The target is an (Fe-S)-binding protein from Fastidiosibacteraceae.

Target sequence, possibly a single domain: MVRIKLNDQIITIDTNKLTILECLEQQGIAANFQCRDGVCGTCRCQLISGEVQYTKEPLAFIKEDEVLICIAKTPL

Starting nanobody, numbered sequentially along the chain: QVQLQESGGGLVQAGGSLRLSCVASGRTSHDNLFVWFRQAPGKERKFVAAIRYSRIRFAESVKGRFTISRDNAKNTVHLQMNSLKPEDTAVYYCHSYDQYTYEHYWGKGTQVTVSS

This is the structural model for those sequences.
């Protein structure tokens, strides 16, 4: 499980093979994105807790406490 | 505070080439990330190409036809578009991100029209 800060709220997510963005979309939760490819940084969120696995190498800059939700999954 | 200006759009026949430029002015971003997007009428804006320092990524639809480069001295990014197809017709936007202010900047766009 991971916890992210989105729209000033903390959301807990277990992706089960989906990206975080895809999980939010399935739940009808609005999130920011443009490229879906980890290149523009629009989908950047604060990572509150947990670890992520990226589906491809991020190109946009990210800090240790950030996540690009368009290309991030929960491990396992 | 950052202003992006695209140029180089126009009308070209299929198989032709265009070179787009994006000039950043004002307080410049230090993450060196520039992204080209394009938007055809009635469609979502889509990723085309990105450059950060020497790292480059392309959308599959343009690989092998487009190249991207950066002139650090002029704070300019170029998108060289070769072997243009009618489906490349769109407004092309330059995007940049300032990692210190967390601001996203967009240019006004430049129209590219590819006729058959």
């Amino acid at each position: 499980m991971v916890r992210i800060k989105l729209n000033d709220q903390i959301i807990t997510i277990d992706t089960n093979k989906l990206t975080i963005l895809e999980c939010l979309e399935q739940q009808g939760i609005a999130a920011n994105f443009q490229c879906r490819d980890g290149v523009c940084g629009t989908c950047r969120c604060q990572l509150i807790s947990g670890e992520v696995q990226y589906t491809k190498e991020p190109l946009a800059f990210i800090k240790e406490d950030e996540v690009l939700i368009c290309i991030a999954k929960t491990p396992l | 505070q950052v202003q992006l200006q695209e140029s180089g759009g126009g009308l070209v026949q299929a198989g032709g080439s265009l070179r787009l430029s994006c000039v950043a002015s004002g307080r410049t971003s230090h993450d060196n990330l520039f992204v080209w997007f394009r938007q055809a009428p009635g469609k979502e804006r889509k990723f085309v190409a990105a450059i950060r320092y020497s790292r480059i990524r392309f959308a599959e639809s343009v690989k092998g036809r487009f190249t991207i480069s950066r002139d650090n001295a002029k704070n300019t990014v170029h998108l060289q578009m070769n072997s243009l197809k009618p489906e490349d017709t769109a407004v092309y936007y330059c995007h940049s991100y300032d990692q210190y202010t967390y601001e996203h900047y967009w240019g006004k766009g430049t129209q590219v029209t590819v006729s058959s």

All structures and binding outcomes here are computed predictions, and none has been measured.

Trial 1 introduces R57K and Y102E, and this variant is predicted to lose affinity. In the starting design, the binder's Arg57, in CDR2, forms a salt bridge with target Asp37, hydrogen-bonds to the backbone of Asp37 and Glu57, and lies against Val39 and Leu59. Binder Tyr102, in CDR3, hydrogen-bonds to target Lys63. Lysine keeps arginine's charge but lacks its branched array of hydrogen-bond donors. That may matter, although the variant cannot be placed reliably and neither mutation is tested alone.

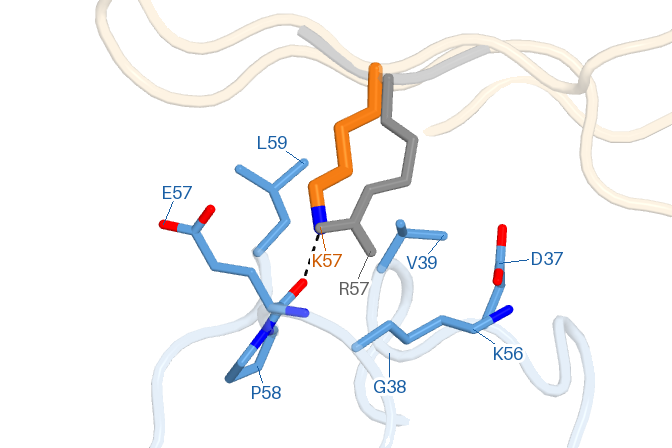
R57K beside target Asp37, Val39, Glu57 and Leu59, with the old side chain gray, the new one orange and target residues blue. Throughout, dashed lines are the polar contacts of just the one model drawn; a bond that most other predictions lack is treated as absent in the text.

Bearing R52M and R57G in trial 2, the binder is expected to bind far less strongly. Its Arg52, also in CDR2, hydrogen-bonds to the backbone of target Leu59 and rests on Leu59 and Phe61. Methionine cannot donate that bond, and glycine removes the side chain at 57 entirely. No dependable complex emerges to separate the effects.

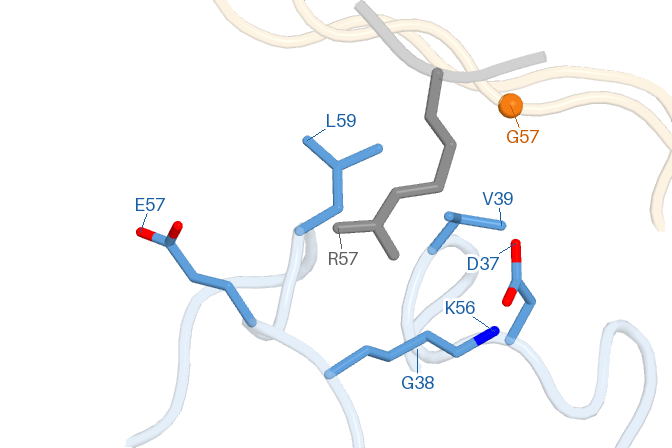
R57G with target Asp37, Val39, Glu57 and Leu59.

In trial 3, H104R is a predicted step backward from the working design, which is still the starting sequence. Binder His104, in CDR3, sits against target Thr42. Arginine is longer and positively charged, but its placement in this setting is uncertain, so contacts do not explain the loss.

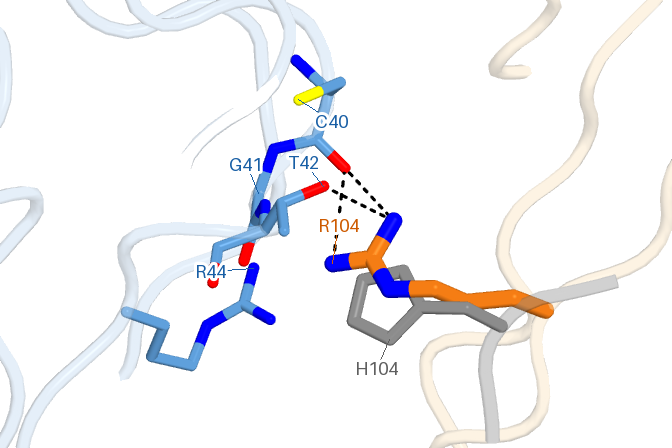
H104R near target Cys40, Thr42 and Arg44.

Trial 4 combines V35F, R57L and Y102K, and the likely result is much worse binding. Binder Val35, in CDR1, nestles against target Val39 and Cys40, where a phenyl ring may be too large. Leucine at 57 offers none of arginine's polar bonds, and lysine at 102 replaces a partner of target Lys63 with a like charge. Without a trustworthy model, the cause stays open.

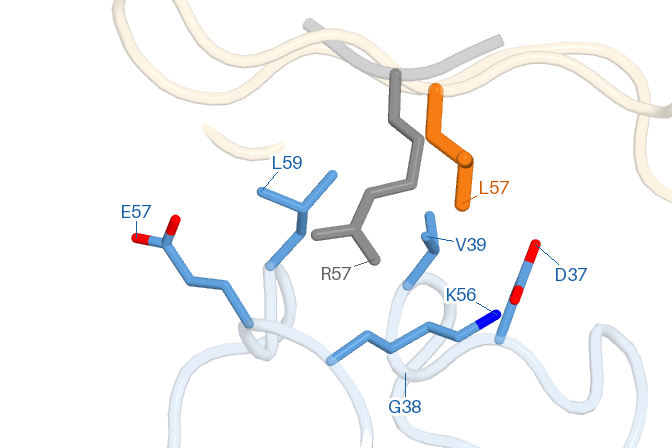
R57L with target Asp37, Val39, Glu57 and Leu59.

Trial 5 assesses V35T, whose computed binding is weaker than that of the working design. Threonine has nearly the shape of valine but trades a methyl group for a hydroxyl. The variant's orientation is unresolved, though a polar group plausibly suits the nonpolar contact with target Val39 and Cys40 poorly.

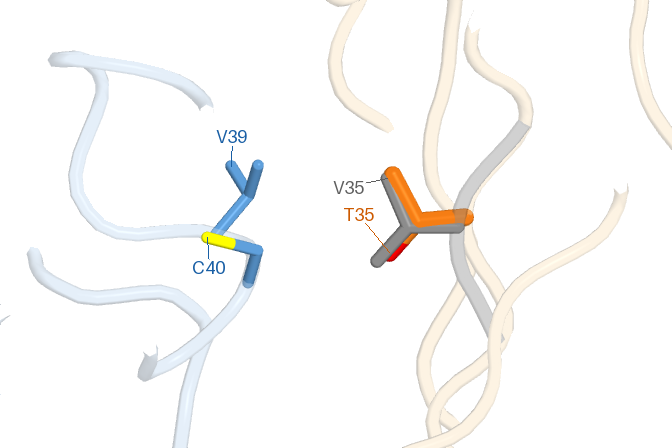
V35T beside target Val39 and Cys40.

After I56T in trial 6, predicted affinity is about unchanged. Neither isoleucine nor threonine at this CDR2 position keeps a steady contact with the target, which probably explains the tolerance. The mutation is not retained.

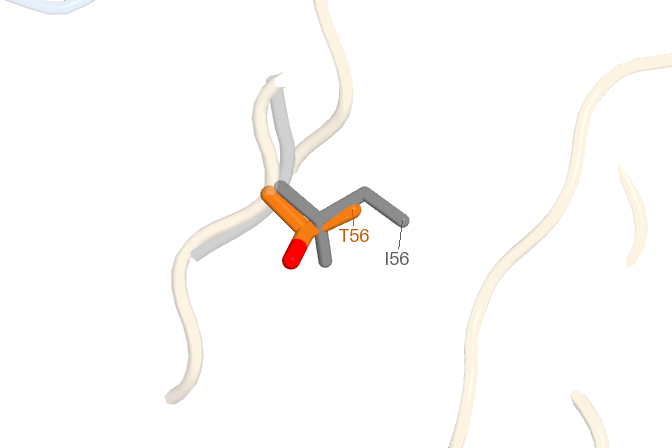
I56T, with no target residue close enough to be drawn.

The R57T variant of trial 7 loses much of its predicted affinity. Here the binder's Arg57 is changed alone. No convincing complex is found, but threonine is short and uncharged, and presumably cannot both pair with target Asp37 and reach the backbone of Glu57.

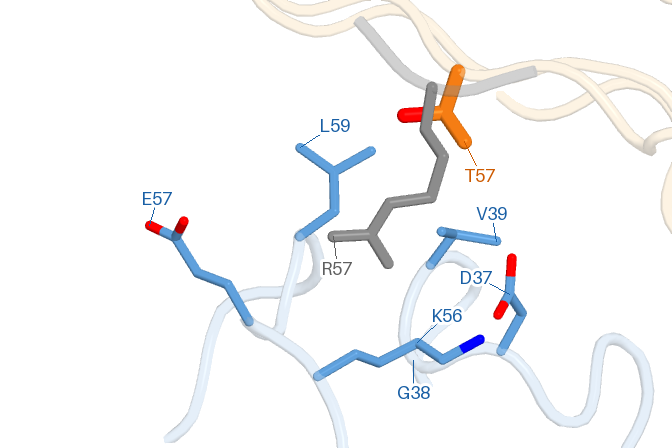
R57T with target Asp37, Val39, Glu57 and Leu59.

With R55Q and Y97W in trial 8, the binder is predicted to hold the target less strongly. Its Arg55, in CDR2, forms a salt bridge with target Glu57, hydrogen-bonds to the Pro58 backbone and touches Leu59. Its Tyr97, in CDR3, leans on target Arg44 and hydrogen-bonds to it. Glutamine removes a charge and tryptophan adds bulk, but the model is too uncertain to say which matters.

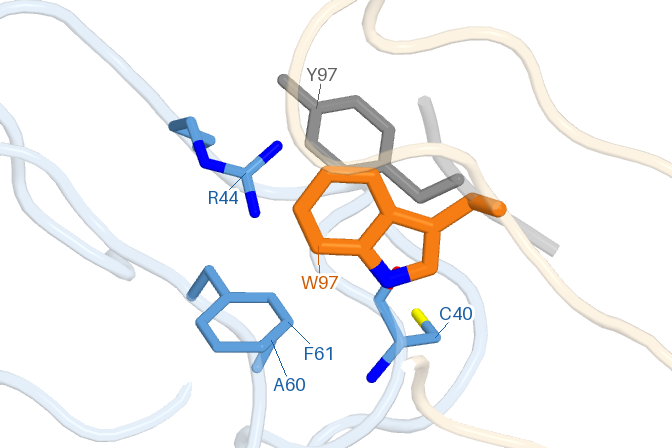
Y97W among target Cys40, Arg44, Ala60 and Phe61.

In trial 9, the pairing of R55E and Y102S is a computed setback. Glutamate at binder position 55 could repel target Glu57, and serine at 102 may be too short to reach target Lys63. Both ideas remain inferences, since the variant has no well-defined fit.

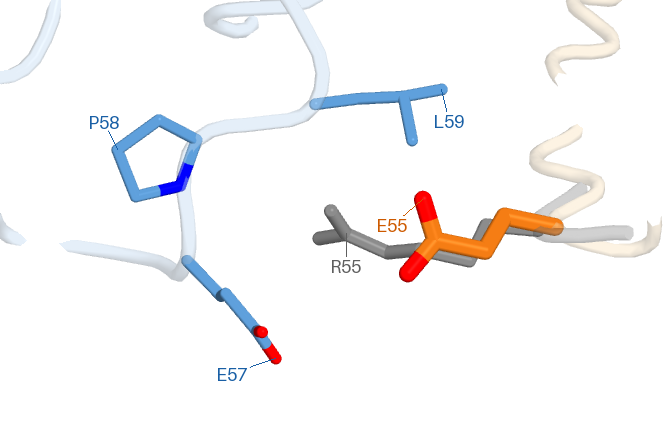
R55E beside target Glu57, Pro58 and Leu59.

Trial 10 makes Y97F and Y102N, with likely no change in binding. Binder Phe97 still rests on target Arg44 but has no hydroxyl to bond with it, and Asn102 makes no lasting contact in place of the bond to target Lys63. These tyrosine hydrogen bonds therefore seem dispensable, perhaps because water serves such partners about as well. The working design stays as it is.

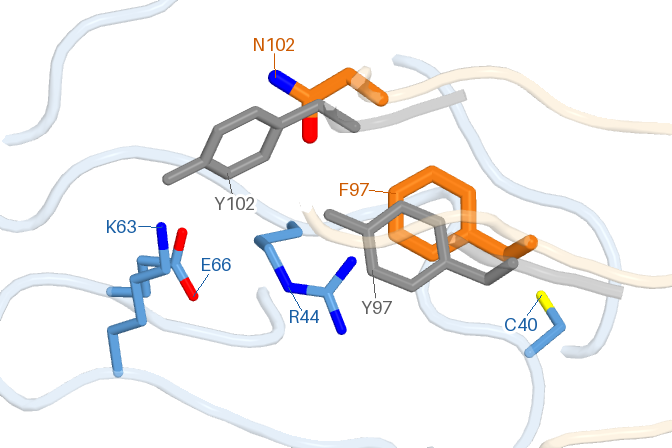
Y97F and Y102N with target Cys40, Arg44, Lys63 and Glu66.

Trial 11 tests V35W, R57Y and Q99L, and modelled binding is far weaker than that of the working design. Binder Gln99, in CDR3, ordinarily lies against target Phe61. The variant cannot be positioned with confidence. Replacing the binder's Arg57 could suffice for the loss, and tryptophan may crowd target Val39 and Cys40, so little can be learned about leucine at 99.

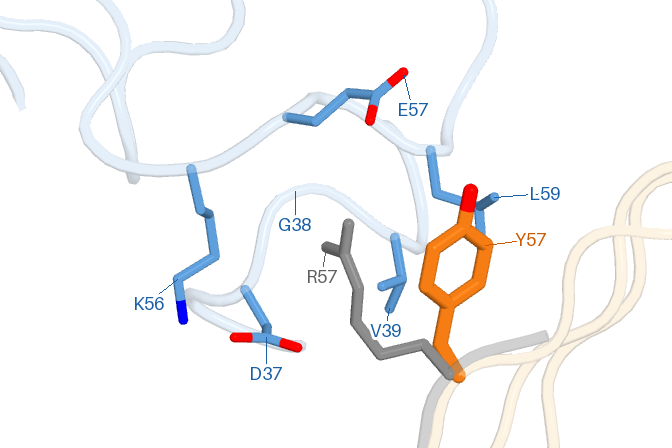
R57Y, laid onto the earlier design's pose, with target Asp37, Val39, Glu57 and Leu59.

After R52S, Y97F and Y102R in trial 12, expected affinity is roughly the same. Binder Ser52 gives up the contacts with target Leu59 and Phe61, Phe97 stays against target Arg44, and Val35 loses touch with target Cys40. Binder Arg102 gains a salt bridge to target Glu66 but approaches the like charges of Arg44 and Lys63. Gains and losses may cancel, and arginine at 52 appears replaceable. None of these mutations is kept.

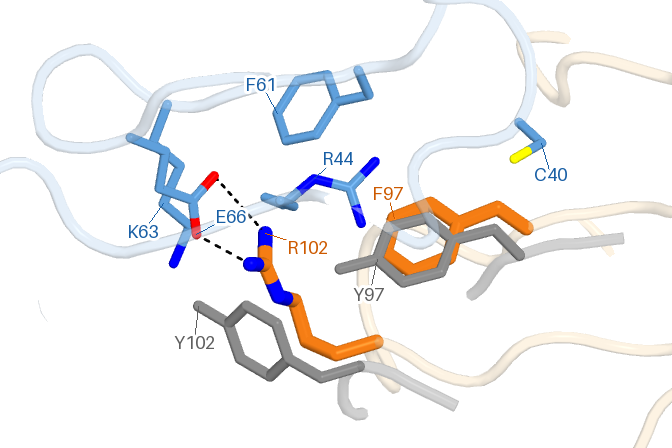
Y102R and Y97F with target Arg44, Phe61, Lys63 and Glu66.

In trial 13, the variant carrying L33I, R52W and R55S gains predicted affinity. In the binder's CDR1, Ile33 keeps leucine's contacts with target Leu59 and Ala60 but leaves Cys40. Binder Trp52 lies on target Phe61 without the former bond to the Leu59 backbone, while Ser55 only grazes Leu59 and forfeits the salt bridge to Glu57.

Elsewhere, binder Arg57 adds packing against target Asp37, and Tyr97 shifts its packing from target Arg44 to Cys40 and Gly41. The binder's Val35 loses contact with Cys40, and its Tyr102 loses the bond to Lys63. Aromatic contact with Phe61 may outweigh the lost polar bonds, but no mutation can be credited alone. All three enter the working design.

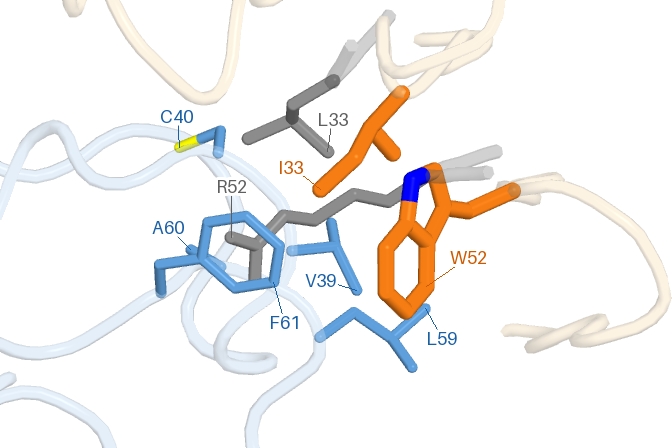
L33I and R52W with target Cys40, Leu59, Ala60 and Phe61.

Bearing V35W, Y102R and H104K in trial 14, the binder is expected to bind much less strongly. In the working design, Val35 touches target Val39, Tyr102 rests on target Arg44 and hydrogen-bonds to Glu66, and His104 just brushes target Cys40 and Thr42. The variant yields no credible arrangement. Since Y102R was tolerated in another combination, crowding by tryptophan at 35 is a reasonable suspect, though lysine at 104 may contribute.

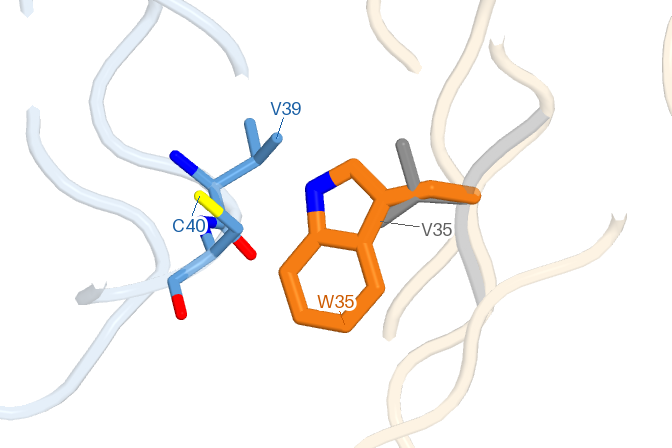
V35W, laid onto the earlier design's pose, beside target Val39 and Cys40.

In trial 15, Y97V is a predicted improvement over the working design. Binder Tyr97 contacts target Cys40 and Gly41 and hydrogen-bonds to Arg44, whereas valine keeps only Cys40. Binder Ser55 now settles against target Leu59 and Tyr102 against target Glu66, while Ile33 leaves target Ala60. The smaller side chain may let its neighbors seat better, an inference consistent with the loss seen in the tryptophan variant. Y97V is carried forward.

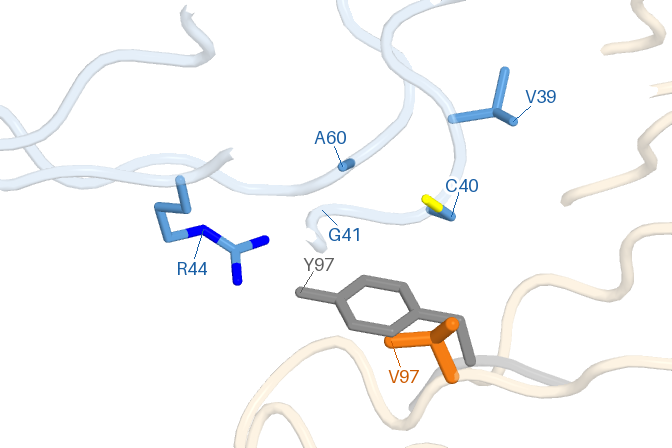
Y97V among target Cys40, Gly41 and Arg44.

Trial 16 brings D31N and H104R, and the likely result is better binding. Binder position 31, in CDR1, has no steady target contact before or after. Where His104 simply touched target Thr42, Arg104 hydrogen-bonds to Thr42 and the Cys40 backbone, despite the nearby positive charge of target Arg44. Binder Val97 loses its contact with Cys40.

H104R alone lowered predicted affinity in trial 3, so context seems to matter. Valine at 97 may have made room for the arginine, but the other intervening mutations or D31N could also be responsible. Both mutations are kept.

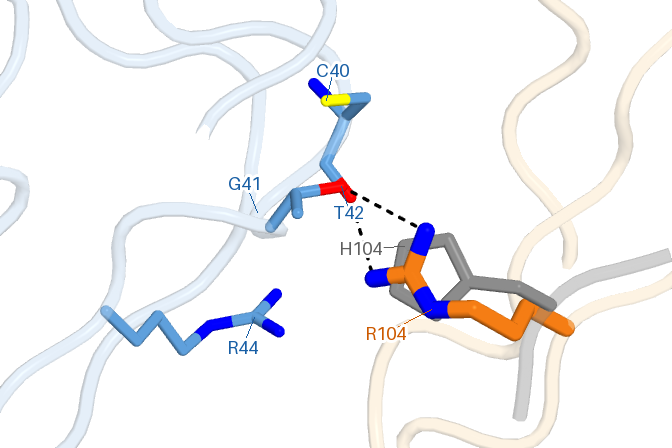
H104R with target Cys40, Thr42 and Arg44.

The best design overall carries D31N, L33I, R52W, R55S, Y97V and H104R. It has a confidently modelled interface and is predicted to bind far better than the starting nanobody.

Final sequence: QVQLQESGGGLVQAGGSLRLSCVASGRTSHNNIFVWFRQAPGKERKFVAAIWYSSIRFAESVKGRFTISRDNAKNTVHLQMNSLKPEDTAVYYCHSVDQYTYERYWGKGTQVTVSS

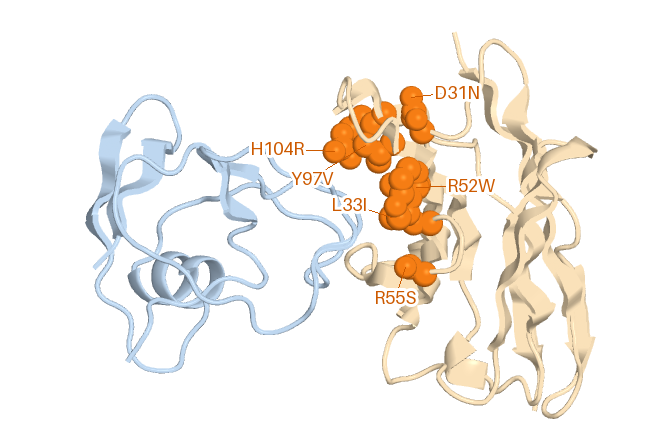
The whole final complex, with the target pale blue, the binder pale orange and side chains that differ from the start as orange spheres.

The predictions favor, above all, arginine at binder position 57, where it pairs with target Asp37 and bonds to the backbone of Asp37 and Glu57. Around target Val39 they favor nonpolar packing from binder Ile33, Val35, Phe47 and Ala50, with framework Phe37 covering target Gln34, Cys35 and Cys40. The framework contacts and Ala50 were never varied.

Target Phe61 is met by binder Trp52, Tyr100 and Gln99, the last also bonding to the backbone of target Leu59 and Phe61. Serine at binder position 55 suffices beside target Leu59. In CDR3, the favored combination is a small nonpolar residue at 97 and, in that setting, arginine at 104 reaching target Cys40 and Thr42. Binder Tyr102 engages target Arg44 and Glu66, though this position tolerated some change.

The predictions argue against replacing the binder's Arg57, even with lysine, and against polar or bulky residues at 35, although lysine and the bulky residues were tried only in combinations. They give no reason to preserve every hydrogen bond or salt bridge, since several are shed as predicted binding improves.